Q: The target is a LuxR C-terminal-related transcriptional regulator from Dyadobacter, possibly just one domain of it: MPDFTESEENASLSDSPVTELTFREWEVLLLISEDRGNKDIAVITSLKIESIRSMRNRIGDKLMLKGHNTLAQFARQHRRALRQLFQVLFLPRRCQ

The starting nanobody is: QVQLQESGGGLVQAGGSLRLSCAASGRIDGSYIMGWFRKAPGKEREFVAAIYWGIGEAYYADSVKGRFAFSRDNAKNTVYLQMNSLKPEDTAVYYCVAGKTDGPMSISESDYDYWGQGTQVTVSS

A model of the two together, with the target as the first chain:
């Protein structure tokens, strides 16, 4: 595994396909990073389980992750960095 | 379609703590942001905090950051605002709010379609 600081990892992720995910794809990715199962994700997102499976496949394709369980492994490994990047993308900027 | 009921307000001495609750009736999913605004006498309503319902990420106004903690309980369809180190200037009616988003979190009142009736928080010095 790369030995990155959180700051360096965030910079690396900001150049990656994760920045092209939709908000709903980000939601699913972050829930996966929290080890939520498909049933929990379906309830939280109000989507059918089949739609969650389809969405996981789309996220995996966009992130160029191939193989069994690679999306879940990616999400868990980068949980903090993904959360921090989400904050950059979607939270308000601080105003002075 | 969504109805919000606040509870947990009251009178507390400066430095004390209160926990506000807001129970939602109706369906809330990951497309929703829940939040709190407050109205103090003689001041305009101001944003306090908001949380993404699905992922639980919270954002705080600078005046409360570090003192307030916002959380949600999906199973109970409820959000909580833990208010610590309360100051007299926190005295206000606190309104629970909810709105849909396509991603961005908003601090603007106009982006929140559903409002509770409010709960009074009074912090005495």
């Amino acid at each position: 595994m790369p030995d990155f600081t959180e700051s360096e990892e965030n910079a690396s992720l900001s150049d990656s396909p994760v920045t092209e995910l939709t908000f709903r794809e980000w939601e699913v990715l972050l829930l996966i990073s929290e080890d939520r199962g498909n049933k929990d994700i379906a309830v939280i997102t109000s989507l059918k389980i089949e739609s969650i499976r389809s969405m996981r496949n789309r996220i995996g394709d966009k992130l160029m992750l191939k193989g069994h369980n690679t999306l879940a492994q990616f999400a868990r490994q980068h949980r903090r960095a993904l959360r921090q990047l989400f904050q950059v993308l979607f939270l308000p900027r601080r105003c002075q | 379609q969504v109805q919000l009921q606040e509870s947990g307000g009251g009178l507390v001495q400066a430095g004390g703590s209160l926990r506000l609750s807001c129970a939602a009736s109706g369906r809330i999913d990951g497309s929703y942001i829940m939040g709190w605004f407050r109205k103090a006498p003689g001041k305009e309503r101001e944003f306090v905090a908001a949380i993404y319902w699905g992922i639980g990420e919270a954002y705080y106004a600078d005046s409360v950051k570090g003192r307030f903690a916002f959380s949600r309980d999906n199973a109970k369809n409820t959000v909580y605002l833990q208010m610590n180190s309360l100051k007299p200037e926190d005295t206000a009616v606190y309104y629970c709010v909810a709105g849909k988003t396509d991603g961005p979190m908003s601090i603007s009142e106009s982006d929140y379609d559903y409002w509770g009736q409010g709960t009074q928080v009074t912090v005495s010095s």

All structures and binding outcomes here are computed predictions, not assay measurements.

With each chain numbered sequentially, what does I55->V in the nanobody's CDR2 do?

A: Predicted binding is improved, and this becomes the running best. Valine meets the same target residues as isoleucine, E27, L30 and F86, so the smaller side chain may simply fit more easily. Elsewhere, binder Y52 gains a hydrogen bond to the target's F90 backbone and binder E57 settles against target R83, while binder D29 leaves target S46.

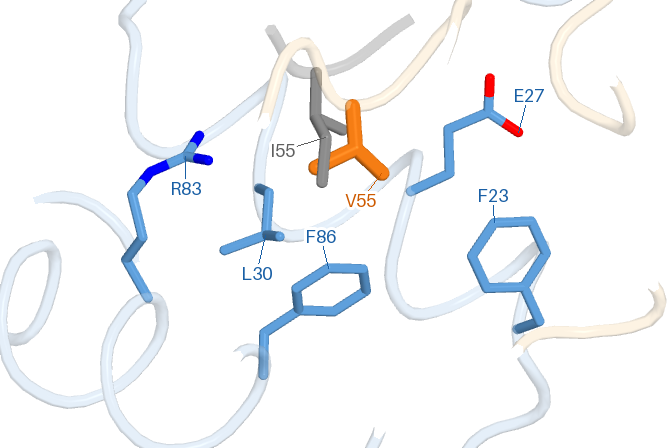
I55->V beside target E27, L30 and F86, with the old side chain gray, the new one orange and target residues blue. The close-ups each come from a single predicted structure, whose polar contacts are dashed; the text follows the consensus of the predictions, so the two can differ.

Q: What about Y52->H/G103->P, in CDR2 and CDR3?

A: Computed binding goes down sharply. Binder Y52 had rested against target F23, F86 and L91, with binder G103 just grazing F23 and F90. The variant cannot be placed reliably on the target, so there are no new contacts to read, and neither mutation can be singled out.

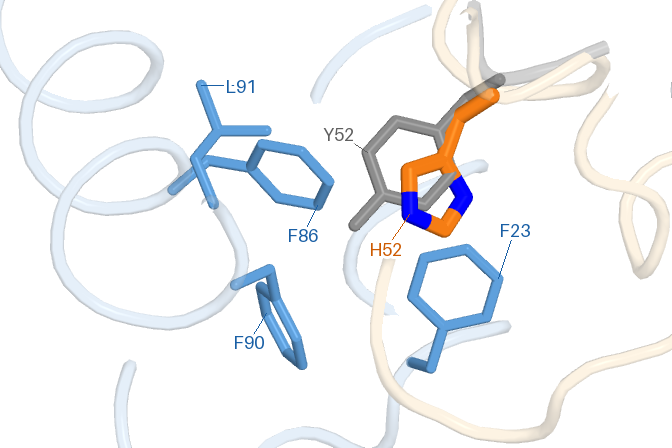
Y52->H laid onto the earlier design's pose, among target F23, F86, F90 and L91.

Q: How does I28->V in CDR1 fare?

A: Predicted binding is essentially unchanged, and the running best keeps isoleucine. Either side chain only brushes target S46, so the extra carbon probably contributes little.

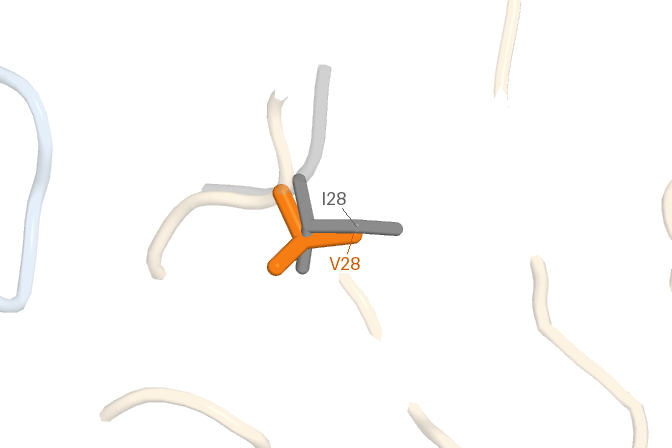
I28->V, with no target residue near enough to be drawn.

Q: And G103->S on its own?

A: It is expected to be a much weaker binder, and no dependable pose emerges. Glycine's slight contact with target F23 and F90 does not explain so large a loss. There may be no room for a side chain, or CDR3 may need a backbone shape that glycine adopts most easily.

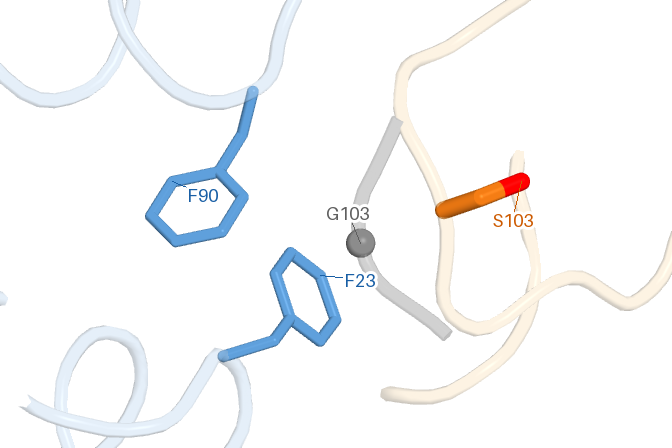
G103->S next to target F23 and F90.

Q: What comes of G54->Q/P104->R/S108->R, spanning CDR2 and CDR3?

A: Computed binding goes up, and all three mutations enter the running best. Where glycine hardly reached the target, glutamine lies against its E27, I44 and T45. Binder R104 only skims target F90, as proline did, and position 108 has no lasting contact either way.

Binder S31 also gains hydrogen bonds to target R24 and E27, while binder E57 and T101 ease away from target L91 and F23, respectively. The trial does not show which mutation is responsible.

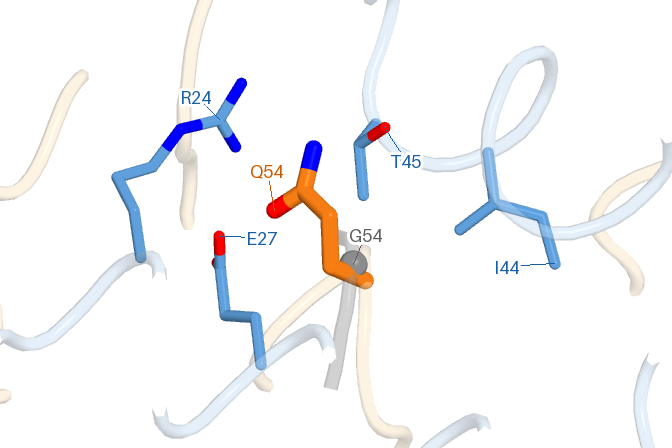
G54->Q with target R24, E27, I44 and T45.

Q: What happens with Q54->A/E57->I, both in CDR2?

A: The pair is superior by the score and is carried forward. Alanine keeps contact with target E27 but gives up I44 and T45. Binder E57 had a salt bridge to target R83 and a hydrogen bond to Q87; isoleucine instead lies against R83, F86 and Q87. A nonpolar group may suit that aromatic ring and the carbon stems of its neighbors, though the two mutations are not tested separately.

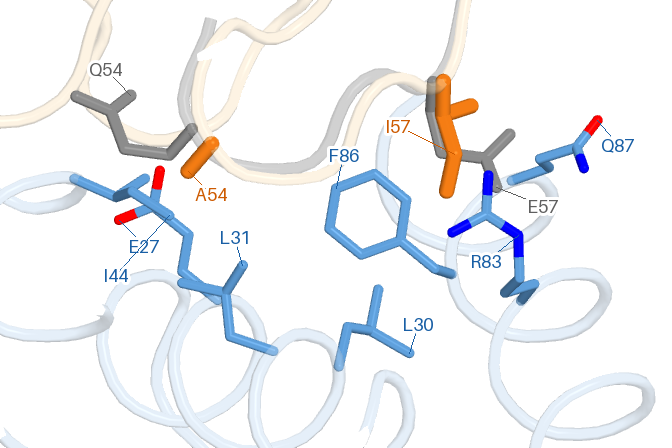
Q54->A/E57->I with target residues including E27, R83, F86 and Q87.

Q: How about S31->D/V55->Y/T101->V, one in each CDR?

A: Predicted binding is greatly reduced, and the variant has no trustworthy placement. In the running best, binder S31 hydrogen-bonds to target R24 and E27, binder V55 nestles against E27, L30 and F86, and binder T101 grazes F23. Aspartate might repel target E27, and tyrosine might overfill valine's space, but both are guesses.

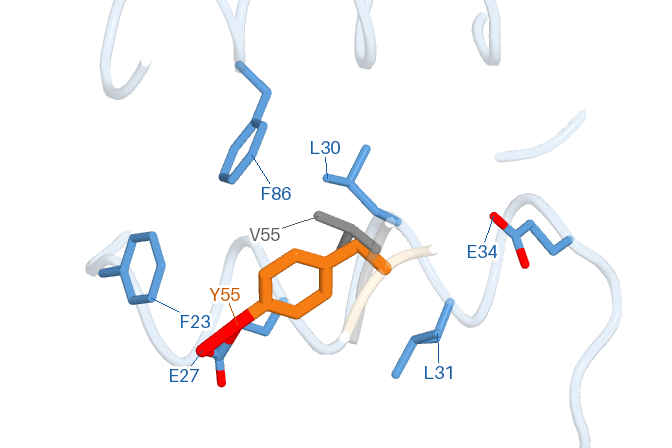
V55->Y among target F23, E27, L30, L31, E34 and F86.

Q: What does S31->A/Y59->Q/G103->D do, again across all three loops?

A: This variant is far inferior by the score, and its pose shifts. Alanine lacks the hydroxyl that bonded to target R24 and E27. Glutamine keeps tyrosine's contact with target P92 but loses L91, and aspartate scarcely reaches target F23 and R93. The salt bridge from binder framework R72 to target E34 also goes. Replacing G103 was costly alone, so it may contribute here.

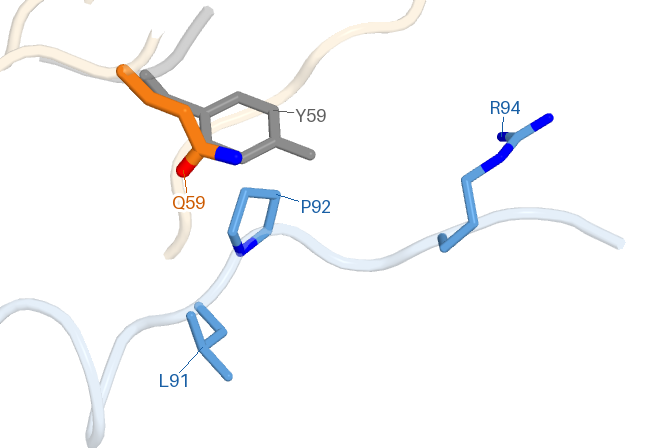
Y59->Q near target L91, P92 and R94.

Q: And V55->L in CDR2?

A: Computed binding goes down, so valine stays. Leucine still meets target E27, L30 and F86 and adds L31, but valine's backbone hydrogen bond to target R83 is gone. Binder G30 gains a backbone bond with target T45, while binder S31 loses its hold on F23, R24 and E27. With isoleucine also inferior to valine, the site seems to favor the smaller side chain.

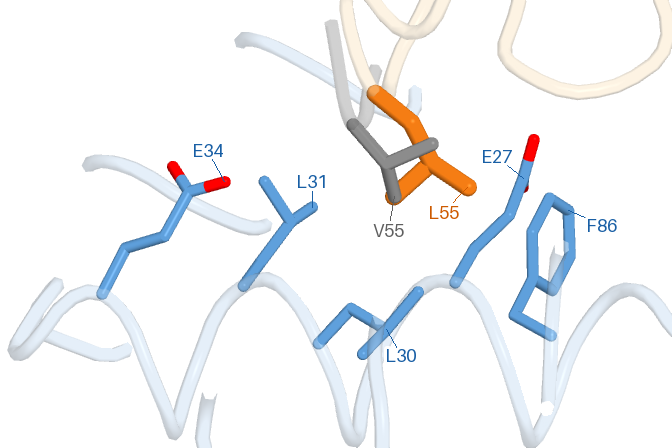
V55->L with target E27, L30, L31, E34 and F86.

Q: What is the result of A54->G/I57->E/M105->I, in CDR2 and CDR3?

A: A much weaker binder is expected. Glycine loosens alanine's contact with target E27, while glutamate restores the polar links to target R83 and Q87. Isoleucine at 105 covers target L91 and P92, as methionine did. Binder S31 again loses its contacts. The blame cannot be divided, but regaining a salt bridge does not rescue this combination.

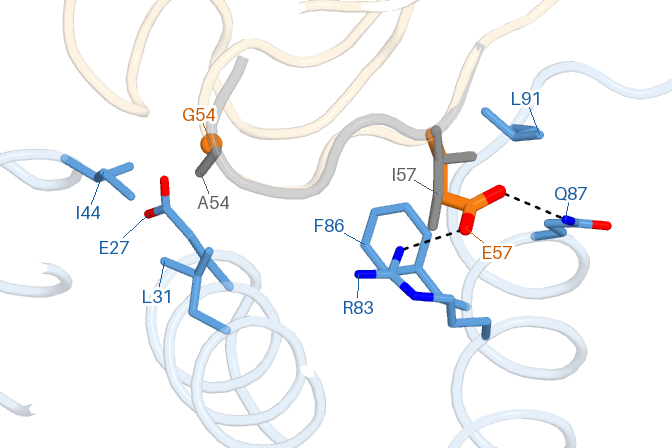
A54->G/I57->E with target residues including E27, R83, F86 and Q87.

Q: How does G30->T in CDR1 turn out?

A: Predicted binding is reduced. Glycine only brushed target R24, T45 and S46, whereas threonine presses against R24 and T45, hydrogen-bonds to E27 and pairs backbones with T45. However, neighboring binder S31 loses its contacts with target F23, R24 and E27. The new interactions appear to be worth less than those they displace.

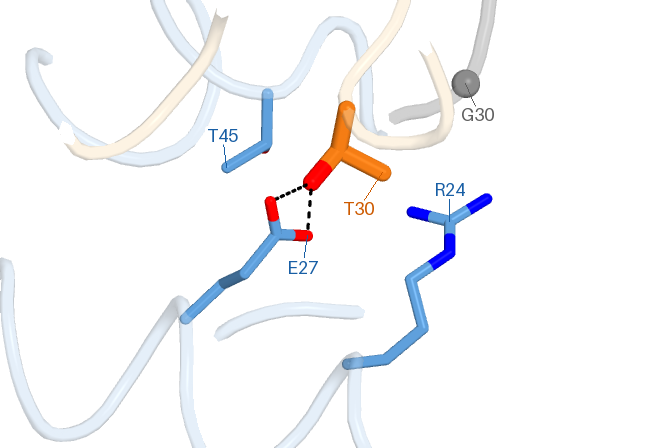
G30->T beside target R24, E27 and T45.

Q: And G30->D at the same position?

A: Computed binding stays about level, and glycine is retained. Aspartate makes only glancing contact with target R24 and T45, and binder S31 keeps its bonds. This suggests that position 30 tolerates a side chain that leaves its neighbor undisturbed.

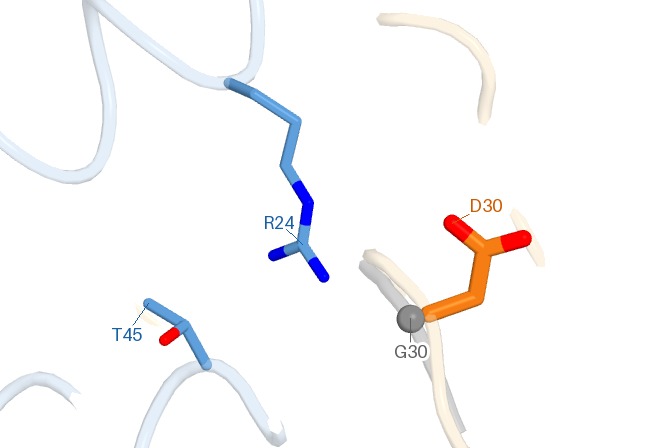
G30->D beside target R24 and T45.

Q: What about G30->Y/Y52->L/Y59->H, in CDR1 and CDR2?

A: By the score, it is far inferior. The new tyrosine reaches target R24, T45 and L47, with backbone hydrogen bonds too, but binder S31 loses its contacts. Leucine at 52 keeps target F23 and F86 while losing L91 and the bond to F90's backbone. Histidine at 59 keeps target P92 but also loses L91. These losses plausibly outweigh the gains, which include new hydrogen bonds from CDR3.

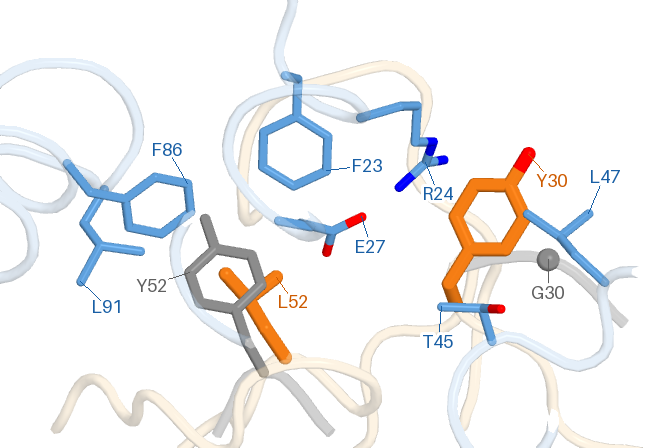
G30->Y/Y52->L with target residues including F23, R24, T45, F86 and L91.

Q: What does Y52->F do alone?

A: Predicted binding is about the same, so the running best keeps tyrosine. Phenylalanine cannot hydrogen-bond to the target's F90 backbone, but it rests against F90 as well as F23, F86 and L91. The aromatic ring seems to matter more than the hydroxyl.

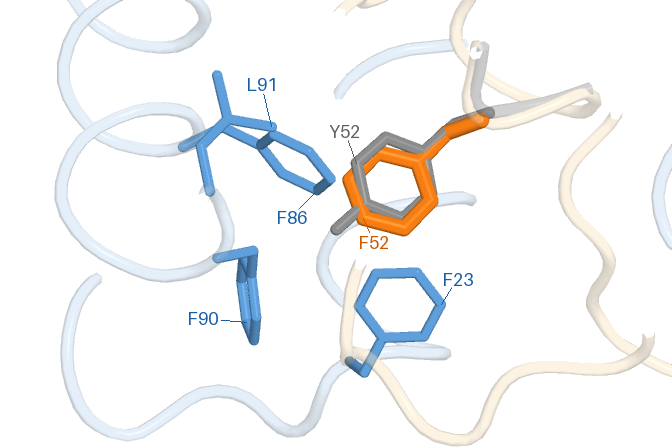
Y52->F among target F23, F86, F90 and L91.

Q: How does Y59->F/T101->H fare, in CDR2 and CDR3?

A: Computed binding falls steeply. Phenylalanine preserves the contacts with target L91 and P92, and histidine leans on target F23, which threonine hardly reached. Meanwhile, binder S31 loses F23 and its bonds to target R24 and E27. Histidine may crowd the serine out, though a cost from removing the Y59 hydroxyl cannot be excluded.

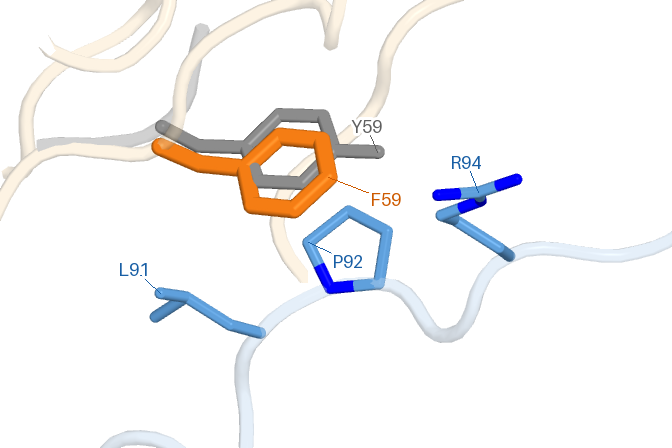
Y59->F near target L91, P92 and R94.

Q: And Y52->F/V55->I/A58->P, all in CDR2?

A: This is expected to be a far weaker binder. Positions 52 and 55 keep their side-chain neighbors but lose their hydrogen bonds to target F90 and R83, respectively. Proline, like alanine, only skims target L91, and binder S31 loses its contacts. Since Y52->F was neutral alone, suspicion falls on the bulkier isoleucine, proline's backbone constraint, or the combination.

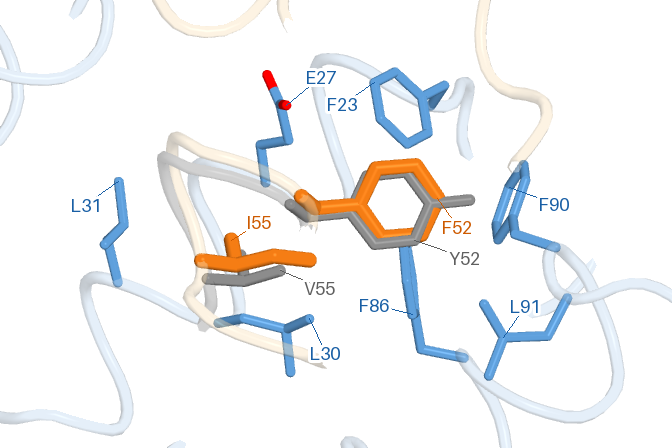
Y52->F/V55->I with target residues including F23, E27, L30, F86 and F90.

Q: What happens with S31->T in CDR1?

A: Predicted binding is reduced, and serine stays. Threonine rests against target R24 but reproduces neither serine's hydrogen bonds to R24 and E27 nor its contact with F23. Binder V55, R72 and N74 also lose their polar links to target R83, E34 and R36, respectively. The added methyl may keep the hydroxyl from lining up.

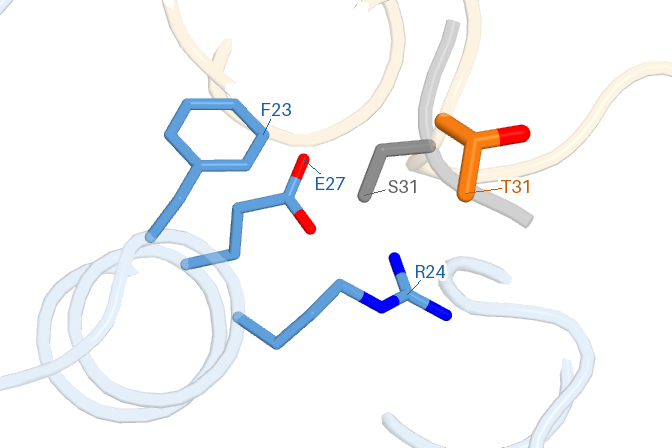
S31->T with target F23, R24 and E27.

Q: Which design is best overall?

A: It is the one from the sixth trial, carrying G54->A/I55->V/E57->I/P104->R/S108->R relative to the start. Its predicted binding is greatly improved, and its interface is modelled with confidence.

Its sequence is: QVQLQESGGGLVQAGGSLRLSCAASGRIDGSYIMGWFRKAPGKEREFVAAIYWAVGIAYYADSVKGRFAFSRDNAKNTVYLQMNSLKPEDTAVYYCVAGKTDGRMSIRESDYDYWGQGTQVTVSS

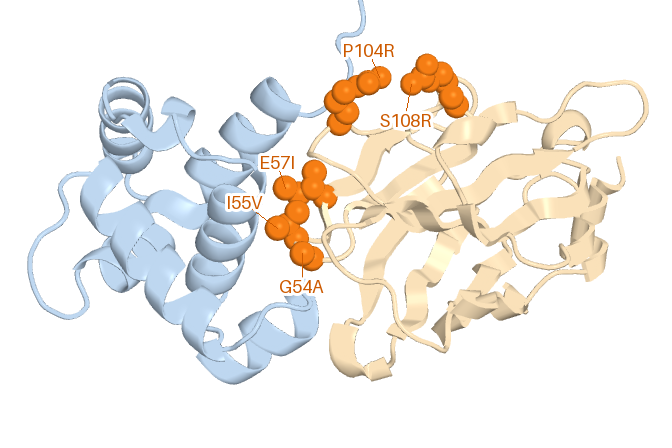
The whole final complex, with the target pale blue, the binder pale orange and side chains that differ from the start as orange spheres.

Q: What does this target want from a binder?

A: The predictions favor nonpolar cover for target F23, L30, F86, L91 and P92. On the binder, that means tyrosine or phenylalanine at 52 and a compact valine at 55, with Y59 and M105 over target L91 and P92. Alanine at 54 and isoleucine at 57 are favored as a pair, while the arginines at 104 and 108 have no demonstrated role.

On the polar side, they favor serine at 31, bonded to target R24 and E27; every variant that loses this arrangement is inferior by the score. The modelled framework also takes part, with binder R72 pairing with target E34 and binder N74 bonding to target R36.

They argue against replacing binder G103, enlarging position 55, or adding contacts from positions 30 or 101 at the expense of binder S31. Against this target, extra contacts often come with weaker predicted binding when they displace existing ones.